# Fitting a minibinder to ribosomal RNA methyltransferase E

One arginine stands out on this target, bacterial ribosomal RNA small subunit methyltransferase E. It projects from a helix into a cluster of acidic side chains on our starting design, a 67-residue minibinder.

Target sequence: MRIPRIYHPESLANVTQVQLSEDAANHVGRVLRMGEGQQIELFDGSNHIFPAQIVRADKKTISVQILDCQSANRESPLPIHLGQVISRGERMEFTIQKSVELGVSAITPLWSERCGVKLDGDRLAKKLQQWQKIAISACEQCGRNQIPLIRPLMKLADWCAEQDGSLKLNLHPRASYSIKTLPTPPAAGVRLLIGSEGGLSAEEIAQTAQLGFTDVLLGPRVLRTETAALSAITALQLTFGDLG

Starting binder: DYREFFYDQIEKARDSGNKNYYSIYNKMKKEFLEKFKDSGLDEEDLEDAFYSYFYIFEHYLLSYLRQ

Structure prediction before any mutation:
Amino acid sequence: MRIPRIYHPESLANVTQVQLSEDAANHVGRVLRMGEGQQIELFDGSNHIFPAQIVRADKKTISVQILDCQSANRESPLPIHLGQVISRGERMEFTIQKSVELGVSAITPLWSERCGVKLDGDRLAKKLQQWQKIAISACEQCGRNQIPLIRPLMKLADWCAEQDGSLKLNLHPRASYSIKTLPTPPAAGVRLLIGSEGGLSAEEIAQTAQLGFTDVLLGPRVLRTETAALSAITALQLTFGDLG
Amino acid sequence: DYREFFYDQIEKARDSGNKNYYSIYNKMKKEFLEKFKDSGLDEEDLEDAFYSYFYIFEHYLLSYLRQ
Repeated sequence: MRIPRIYHPESLANVTQVQLSEDAANHVGRVLRMGEGQQIELFDGSNHIFPAQIVRADKKTISVQILDCQSANRESPLPIHLGQVISRGERMEFTIQKSVELGVSAITPLWSERCGVKLDGDRLAKKLQQWQKIAISACEQCGRNQIPLIRPLMKLADWCAEQDGSLKLNLHPRASYSIKTLPTPPAAGVRLLIGSEGGLSAEEIAQTAQLGFTDVLLGPRVLRTETAALSAITALQLTFGDLG
Repeated sequence: DYREFFYDQIEKARDSGNKNYYSIYNKMKKEFLEKFKDSGLDEEDLEDAFYSYFYIFEHYLLSYLRQ
């Protein structure tokens, strides 16, 4: 039986005993039916893991004793900041889950300025919380001990204008460059822009180019937005990161 | 409470010995849409809610299935 990996939202440095969060207690106690004496592995968003043993389990709460602290860095040496224009249906959730598995460093959901939606604002706030929880859950599954940040929603132009010294990439079906032919990214890594189902307009593509984005092509076929995002991250990680 | 729904569904799968991922998924989706059909959300928004929560809870389901 695999030892469960459980995220703890507070620092475990110099902690000897801790009560699990509500979600962790439900996972360990209700889903897995674990109890006193059994082991779990905690991580707190640092590059450390904390083997722990259950010392008290009741209906609503579980407490564990921390047995050890071990360094465990599973982050890619290539920072990838995904800028994903919001997609309909489950595509955003799927993209978040899988891009975390592929080692993405941060994700910013994007929209065009044409989409001013006040009701979406409240629903968006709830979505951002859910998306962050998806990223946490993906880390529990895939073994990452740092949580990639789901940033607040930004307008396309504002996100593209941010300056962080990264190589800025826009995936575009008519580009002349491929990921394989790119120069080695700087230490700041890559900003990767992925459009929605309808893609970016010619005006938006021109604007991103003025803001320093290089258009890149990934193969000869038109990819759906979620396929484009994950394929581009895979190619970057294979070429410059930790999948090679 | 949508979280409680998902924990209950995983417990039901465990108590019945069901380890078929797609059977559990399809049952979860069907029962979620039926249970919350009068929530004030239209069908599309209700499906979006299901997906958002399922992607959180999929890991918990998989941890049970791997036991």

That arginine is the target's Arg30, and it faces binder helix 1. Binder helix 3 runs from the target's Arg88 and Arg123, past Phe94 and Ile134, to Gln141 and His27.

All structures and binding effects here are computed, and would take experiments to confirm. Each candidate makes one or two swaps in the binder and is compared with the baseline, the best design so far.

## Glu11 to Gln, Glu58 to Gly

Do these swaps make the binder less effective?

Prediction: Yes, less effective. On helix 1, Gln11 trades salt bridges with the target's Arg30 and Arg33 for a hydrogen bond to Arg30. On helix 3, Gly58 loses the hydrogen bond to target Gln97, and glycine tends to loosen helices. Either swap could be responsible.

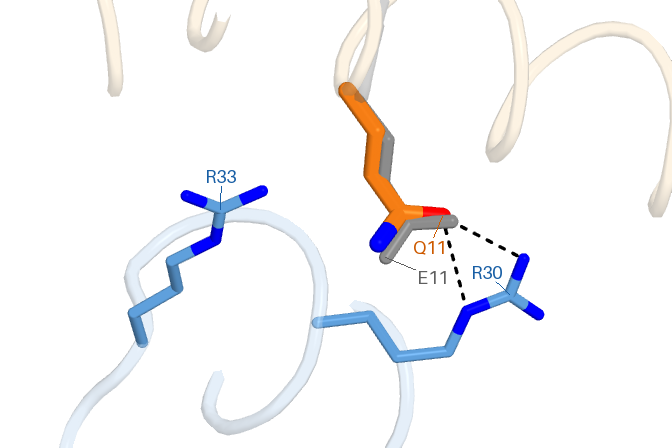
Glu11 to Gln near Arg30 and Arg33, with the old side chain gray, the new one orange and target residues blue. Throughout, dashed lines are the polar contacts of just the one model drawn; some don't hold up in repeat predictions, and the text doesn't count them.

## Tyr60 to Ala

Does binding go up, go down or stay flat?

Prediction: Up. Alanine on helix 3 packs against the target's His27 and Val31, just as tyrosine did. The contacts offer no clear explanation, though the large ring may have crowded this spot. Ala60 joins the baseline.

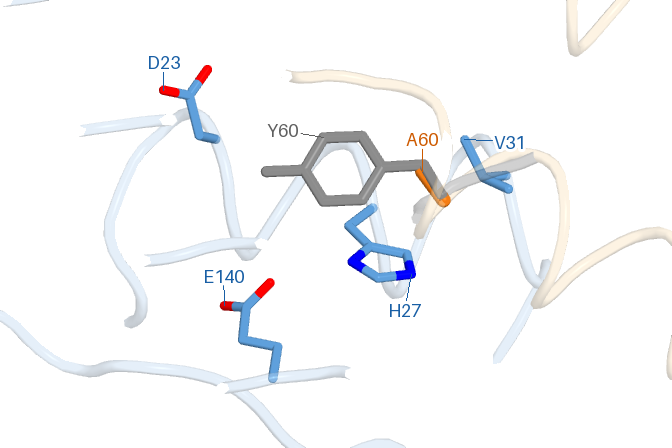
Tyr60 to Ala near target His27 and Val31.

## Tyr7 to Phe, Arg14 to Glu

Is this candidate worse at binding than the baseline?

Prediction: Yes, it is worse. On helix 1, Phe7 lacks the hydroxyl that hydrogen-bonded to target Asp23, and stops packing on Arg30. Glu14 replaces a like-charge encounter with target Arg33 by a salt bridge, but binder Glu11 loses its own bridge there. The new pairing apparently cannot cover the losses.

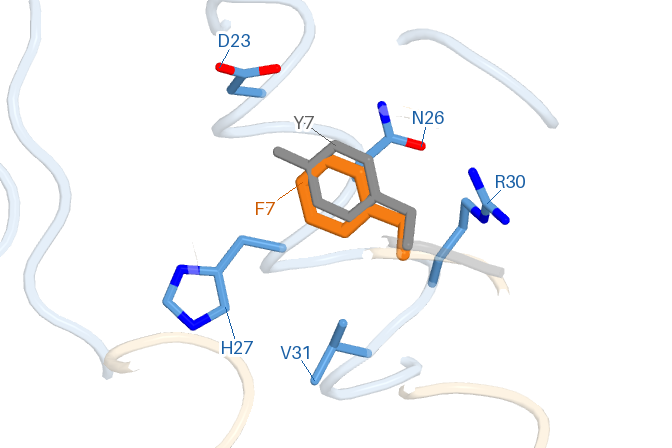
Tyr7 to Phe among target Asp23, Asn26, His27, Arg30 and Val31.

## His59 to Ser, Ser63 to Asp

Is this a better, worse or equivalent binder?

Prediction: A better binder. His59 rested against the target's Glu140 and Gln141, whereas the smaller serine hydrogen-bonds to both. Asp63 keeps a hydrogen bond to target His27 and adds one to Gln141. Short polar groups seem to let this end of helix 3 settle in. Both swaps carry forward and share the credit.

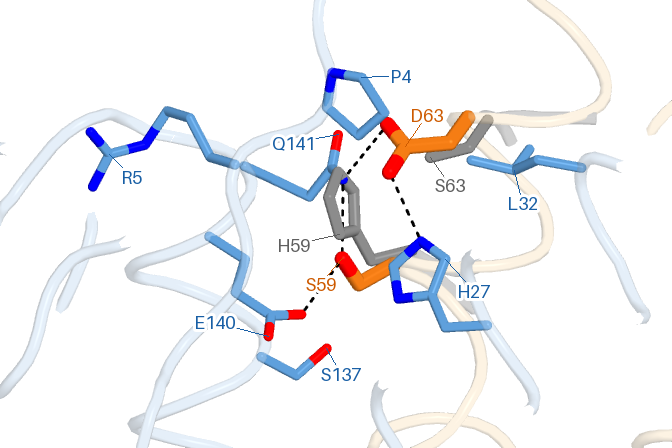
His59 to Ser and Ser63 to Asp near target His27, Glu140 and Gln141.

## Ser52 to Thr

How does this swap affect binding relative to the baseline?

Prediction: It probably matches the baseline. Threonine retains the hydroxyl and its hydrogen bonds to target Glu93 and Lys127. The bond to target Gln130 passes to binder Tyr53. There seems to be room for a methyl group but no reward, so Ser52 stays.

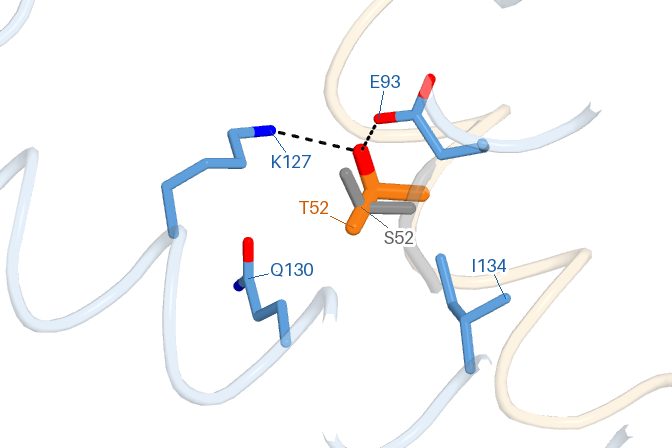
Ser52 to Thr near target Glu93, Lys127 and Gln130.

## Asp48 to Val

Does valine here make the binder less effective?

Prediction: Yes, far less effective. Asp48, on helix 3, forms a salt bridge with target Arg88 and a hydrogen bond to the Gly89 backbone. Valine merely packs on Gly89, and binder Asp45 also loses its bridges to target Arg88 and Arg123. Removing this carboxylate appears to unsettle a whole charged network.

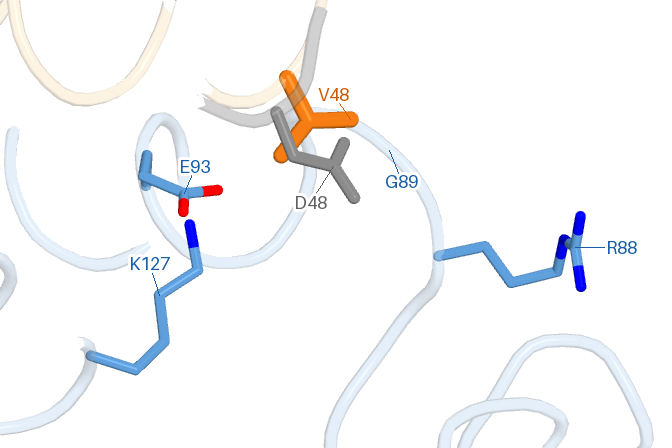
Asp48 to Val beside target Arg88 and Gly89.

## Ile10 to Thr, Ala60 to Gly

Is binding up, down or flat with this pair?

Prediction: Down. Thr10 still meets target Val31, though with a less hydrophobic side chain. Gly60 only grazes His27 and Val31 on the target, and binder Ser59 loses its hold on Gln141. Both swaps thin the nonpolar cover over Val31, a plausible cause.

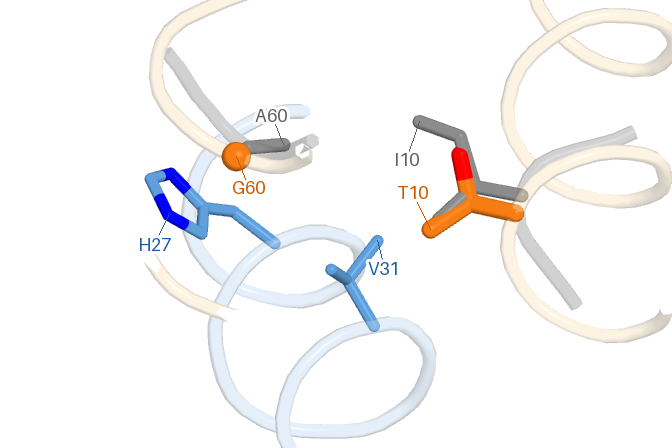
Ala60 to Gly and Ile10 to Thr around target His27 and Val31.

## Glu4 to Asp, Arg66 to Tyr

Does this candidate bind worse than the baseline?

Prediction: Yes, worse. Asp4 preserves the salt bridge to target Arg30. Tyr66, late in helix 3, hardly reaches target Arg2 and drops arginine's hydrogen bond to Gln141, from which binder Ser59 also disengages. The visible damage is around Gln141, but neither swap is tested alone.

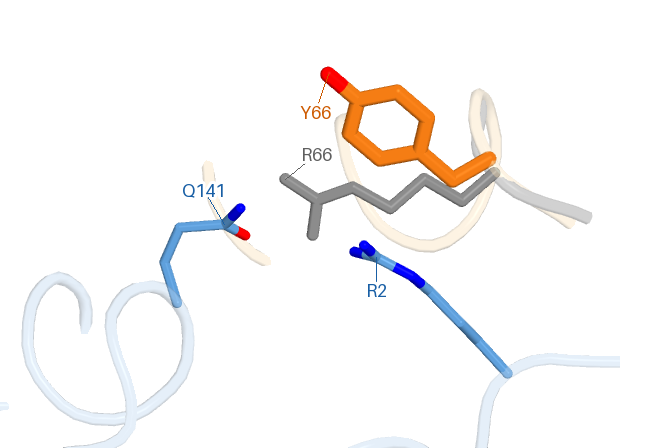
Arg66 to Tyr near target Arg2 and Gln141.

## Asp8 to Lys

Does this charge reversal give a better, worse or equivalent binder?

Prediction: Equivalent. The salt bridge with target Arg30 goes, and lysine makes little contact in its place. Binder Glu4 and Glu11 still pair with that arginine, which may make Asp8 redundant. The baseline is unchanged.

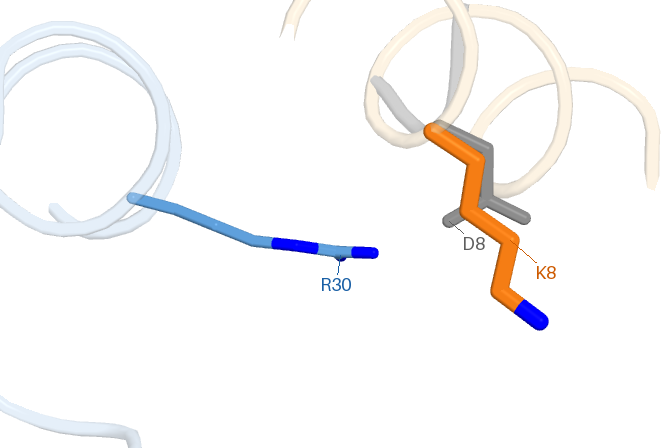
Asp8 to Lys near target Arg30.

## Ile10 to Arg, Tyr51 to Phe

How does this pair compare with the baseline?

Prediction: It probably underperforms. Arg10 keeps touching target Val31 and hydrogen-bonds to Asn26, but binder Glu4 and Tyr7 lose their contacts with Arg30. On helix 3, Phe51 gives up tyrosine's packing on target Gly89 and Glu90. With both helices disturbed, the cause stays open.

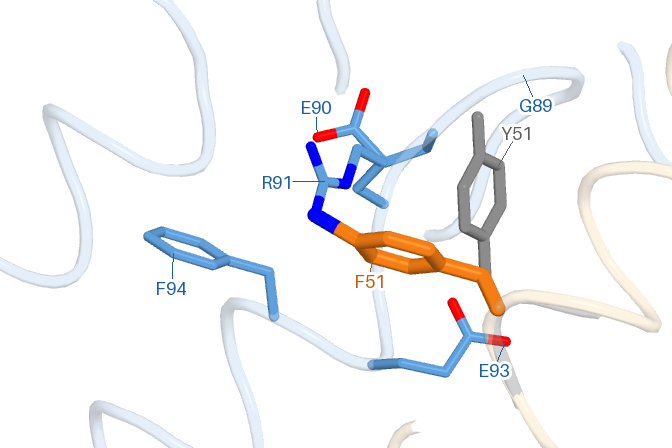
Tyr51 to Phe near target Gly89 and Glu90.

## Glu4 to Lys, Asp15 to Phe

Is the binder less effective with these swaps?

Prediction: Yes, less effective. Glu4 paired with target Arg30 and Asp15 with Arg33, and neither replacement finds a steady partner. Binder Glu11 loses its bridge to Arg33 as well. Helix 1 has probably shed too much negative charge for this basic surface.

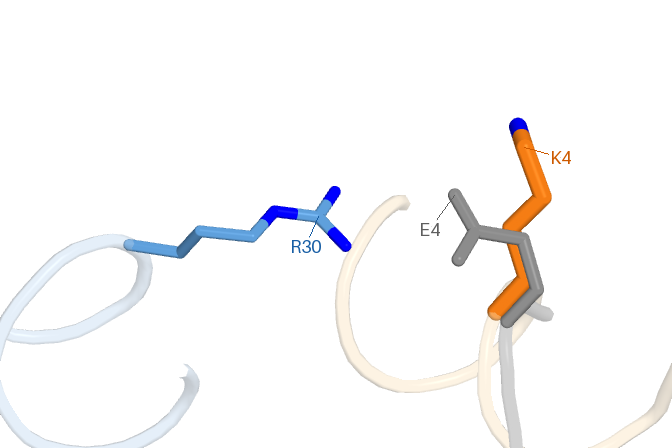
Glu4 to Lys near target Arg30.

## Glu44 to Val, Asp63 to Tyr

Do these swaps send binding up, down or nowhere?

Prediction: Far down. Glu44 bridged to target Arg88, and Asp63 hydrogen-bonded to His27 and Gln141. The candidate has no reliably modelled position on the target, so its contacts cannot be read. Losing acids toward both ends of helix 3, or adding bulk at 63, could be the reason.

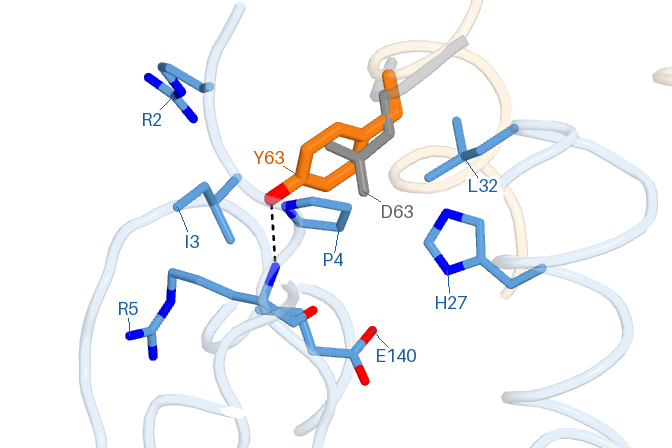
Asp63 to Tyr near target Arg2, His27, Leu32 and Glu140.

## Ala49 to Asp

Is this candidate a worse binder than the baseline?

Prediction: No, it is better. Ala49 had no lasting target contact, while aspartate forms a salt bridge with Arg123. The binder's Asp45 and Asp48 also gain backbone hydrogen bonds with target Arg123 and Lys127, respectively. Another acid evidently suits this basic patch, and Asp49 enters the baseline.

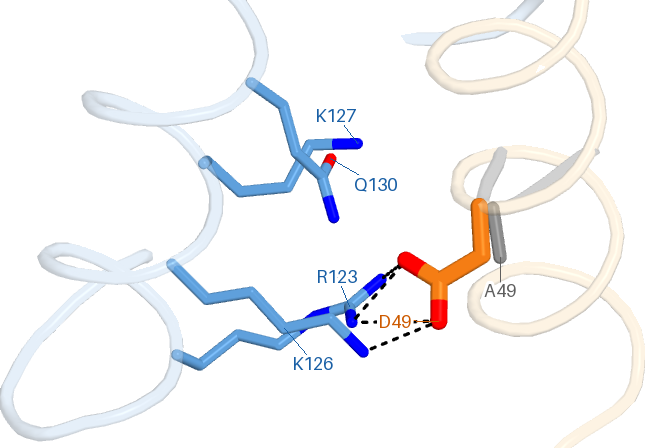
Ala49 to Asp near target Arg123 and Lys127.

## Tyr55 to Phe, Ala60 to Tyr

Is the result better, worse or equivalent?

Prediction: A worse binder. Phe55 still packs on the target's Phe94 and Ile134 but loses the hydrogen bond to Glu90. Tyr60 touches target His27 without Val31, and binder Ser59 loses its bond to Glu140. Tyrosine at 60 fared worse earlier, so the missing hydroxyl at 55 need not be the cause.

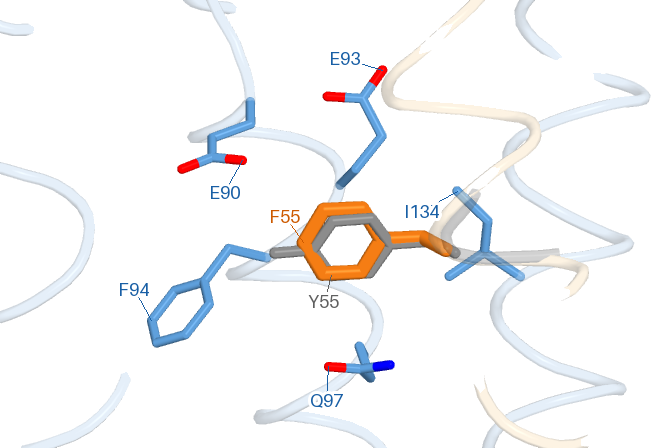
Tyr55 to Phe among target Glu90, Glu93, Phe94, Gln97 and Ile134.

## Arg3 to His

What does this swap do to binding?

Prediction: It probably matches the baseline. Near the start of helix 1, salt bridges to target Glu22 and Asp23 give way to a hydrogen bond with Asp23. Charge pairs at an interface's edge often add little, since water competes for them. Arg3 stays.

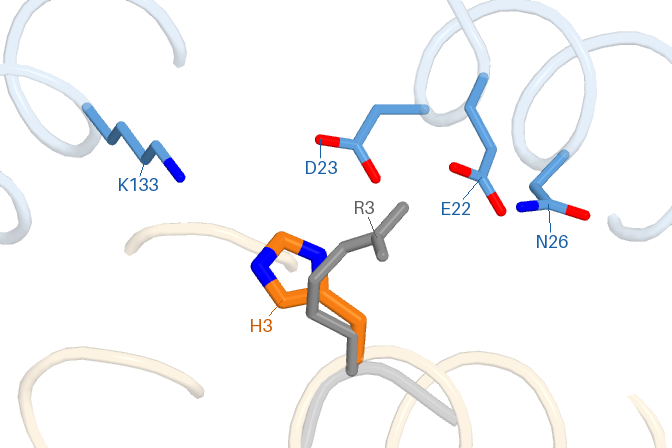
Arg3 to His near target Glu22 and Asp23.

## Arg66 to Asn

Does asparagine here make the binder less effective?

Prediction: No, it is about equally effective. The hydrogen bond to target Gln141 disappears, but so does the like-charge contact with target Arg2, which now pairs with binder Asp63. These effects may cancel. The baseline keeps Arg66.

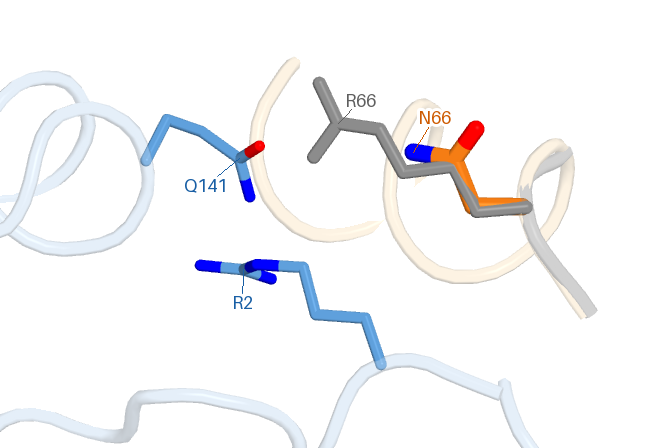
Arg66 to Asn near target Arg2 and Gln141.

## Ala60 to Tyr

With this swap alone, is binding up, down or flat?

Prediction: Down. The ring meets target His27 but gives up Val31, while binder Tyr55 and Ser59 lose backbone hydrogen bonds with target Ser137. Bulk here may prop helix 3 away from the surface. This swap could also account for the earlier decline alongside Phe55.

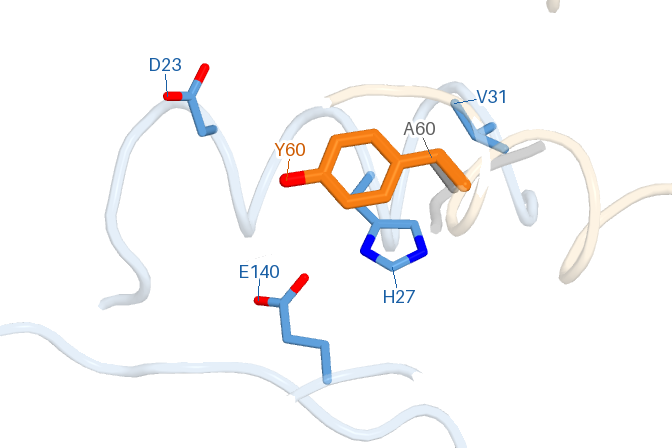
Ala60 to Tyr near target His27 and Val31.

## Asp48 to Glu, Arg66 to Lys

Does this candidate bind worse than the baseline?

Prediction: No, it is equivalent. Glu48 keeps the salt bridge to target Arg88 and adds contact with Gly89, while Lys66 reproduces arginine's contacts with target Arg2 and Gln141. Set beside the valine result, this suggests charge matters more than length at 48. Neither swap is kept.

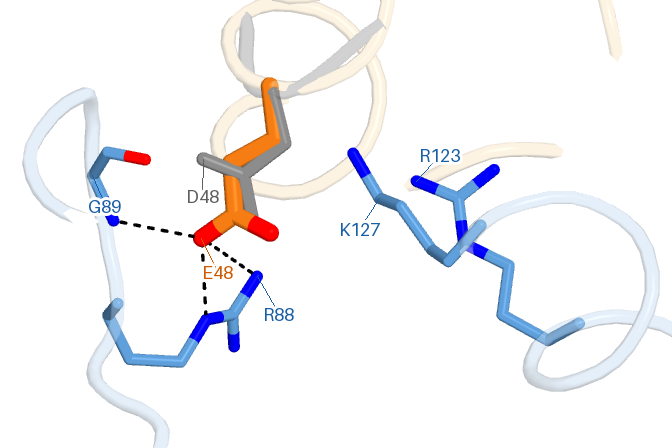
Asp48 to Glu near target Arg88, Gly89 and Lys127.

## What this target wants

The best design carries Ala49 to Asp, His59 to Ser, Tyr60 to Ala and Ser63 to Asp, all on helix 3. It is predicted to bind far better than the start, with a confidently modelled interface.

Final binder: DYREFFYDQIEKARDSGNKNYYSIYNKMKKEFLEKFKDSGLDEEDLEDDFYSYFYIFESALLDYLRQ

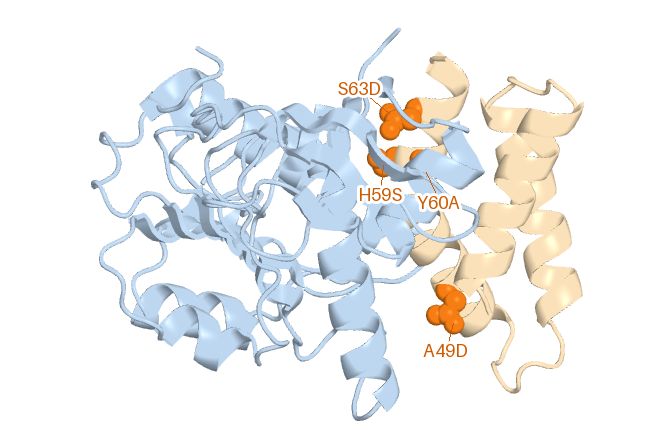
The whole final complex, with the target pale blue, the binder pale orange and changed side chains as orange spheres.

The predictions favor acids early in binder helix 3, facing the target's Arg88 and Arg123. Position 48 works with aspartate or glutamate, and aspartate helps at 49. Further along, they favor compact side chains: alanine at 60 against target His27 and Val31, and the Ser59 and Asp63 pair around Gln141. In between, binder Tyr55 and Ile56 supply nonpolar packing, and position 52 accepts serine or threonine.

On helix 1, the predictions favor keeping Tyr7 and Ile10 over target Val31, and Glu4, Glu11 and Asp15 opposite Arg30 and Arg33, although these were only changed in paired swaps. Binder positions 3, 8 and 66 tolerate some variation.

The clearest things to avoid are valine in place of the acid at 48 and a bulky ring at 60. Paired swaps also caution against glycine at 58 or 60, tyrosine at 63 or 66, and stripping several acids from the surface that faces the target's arginines.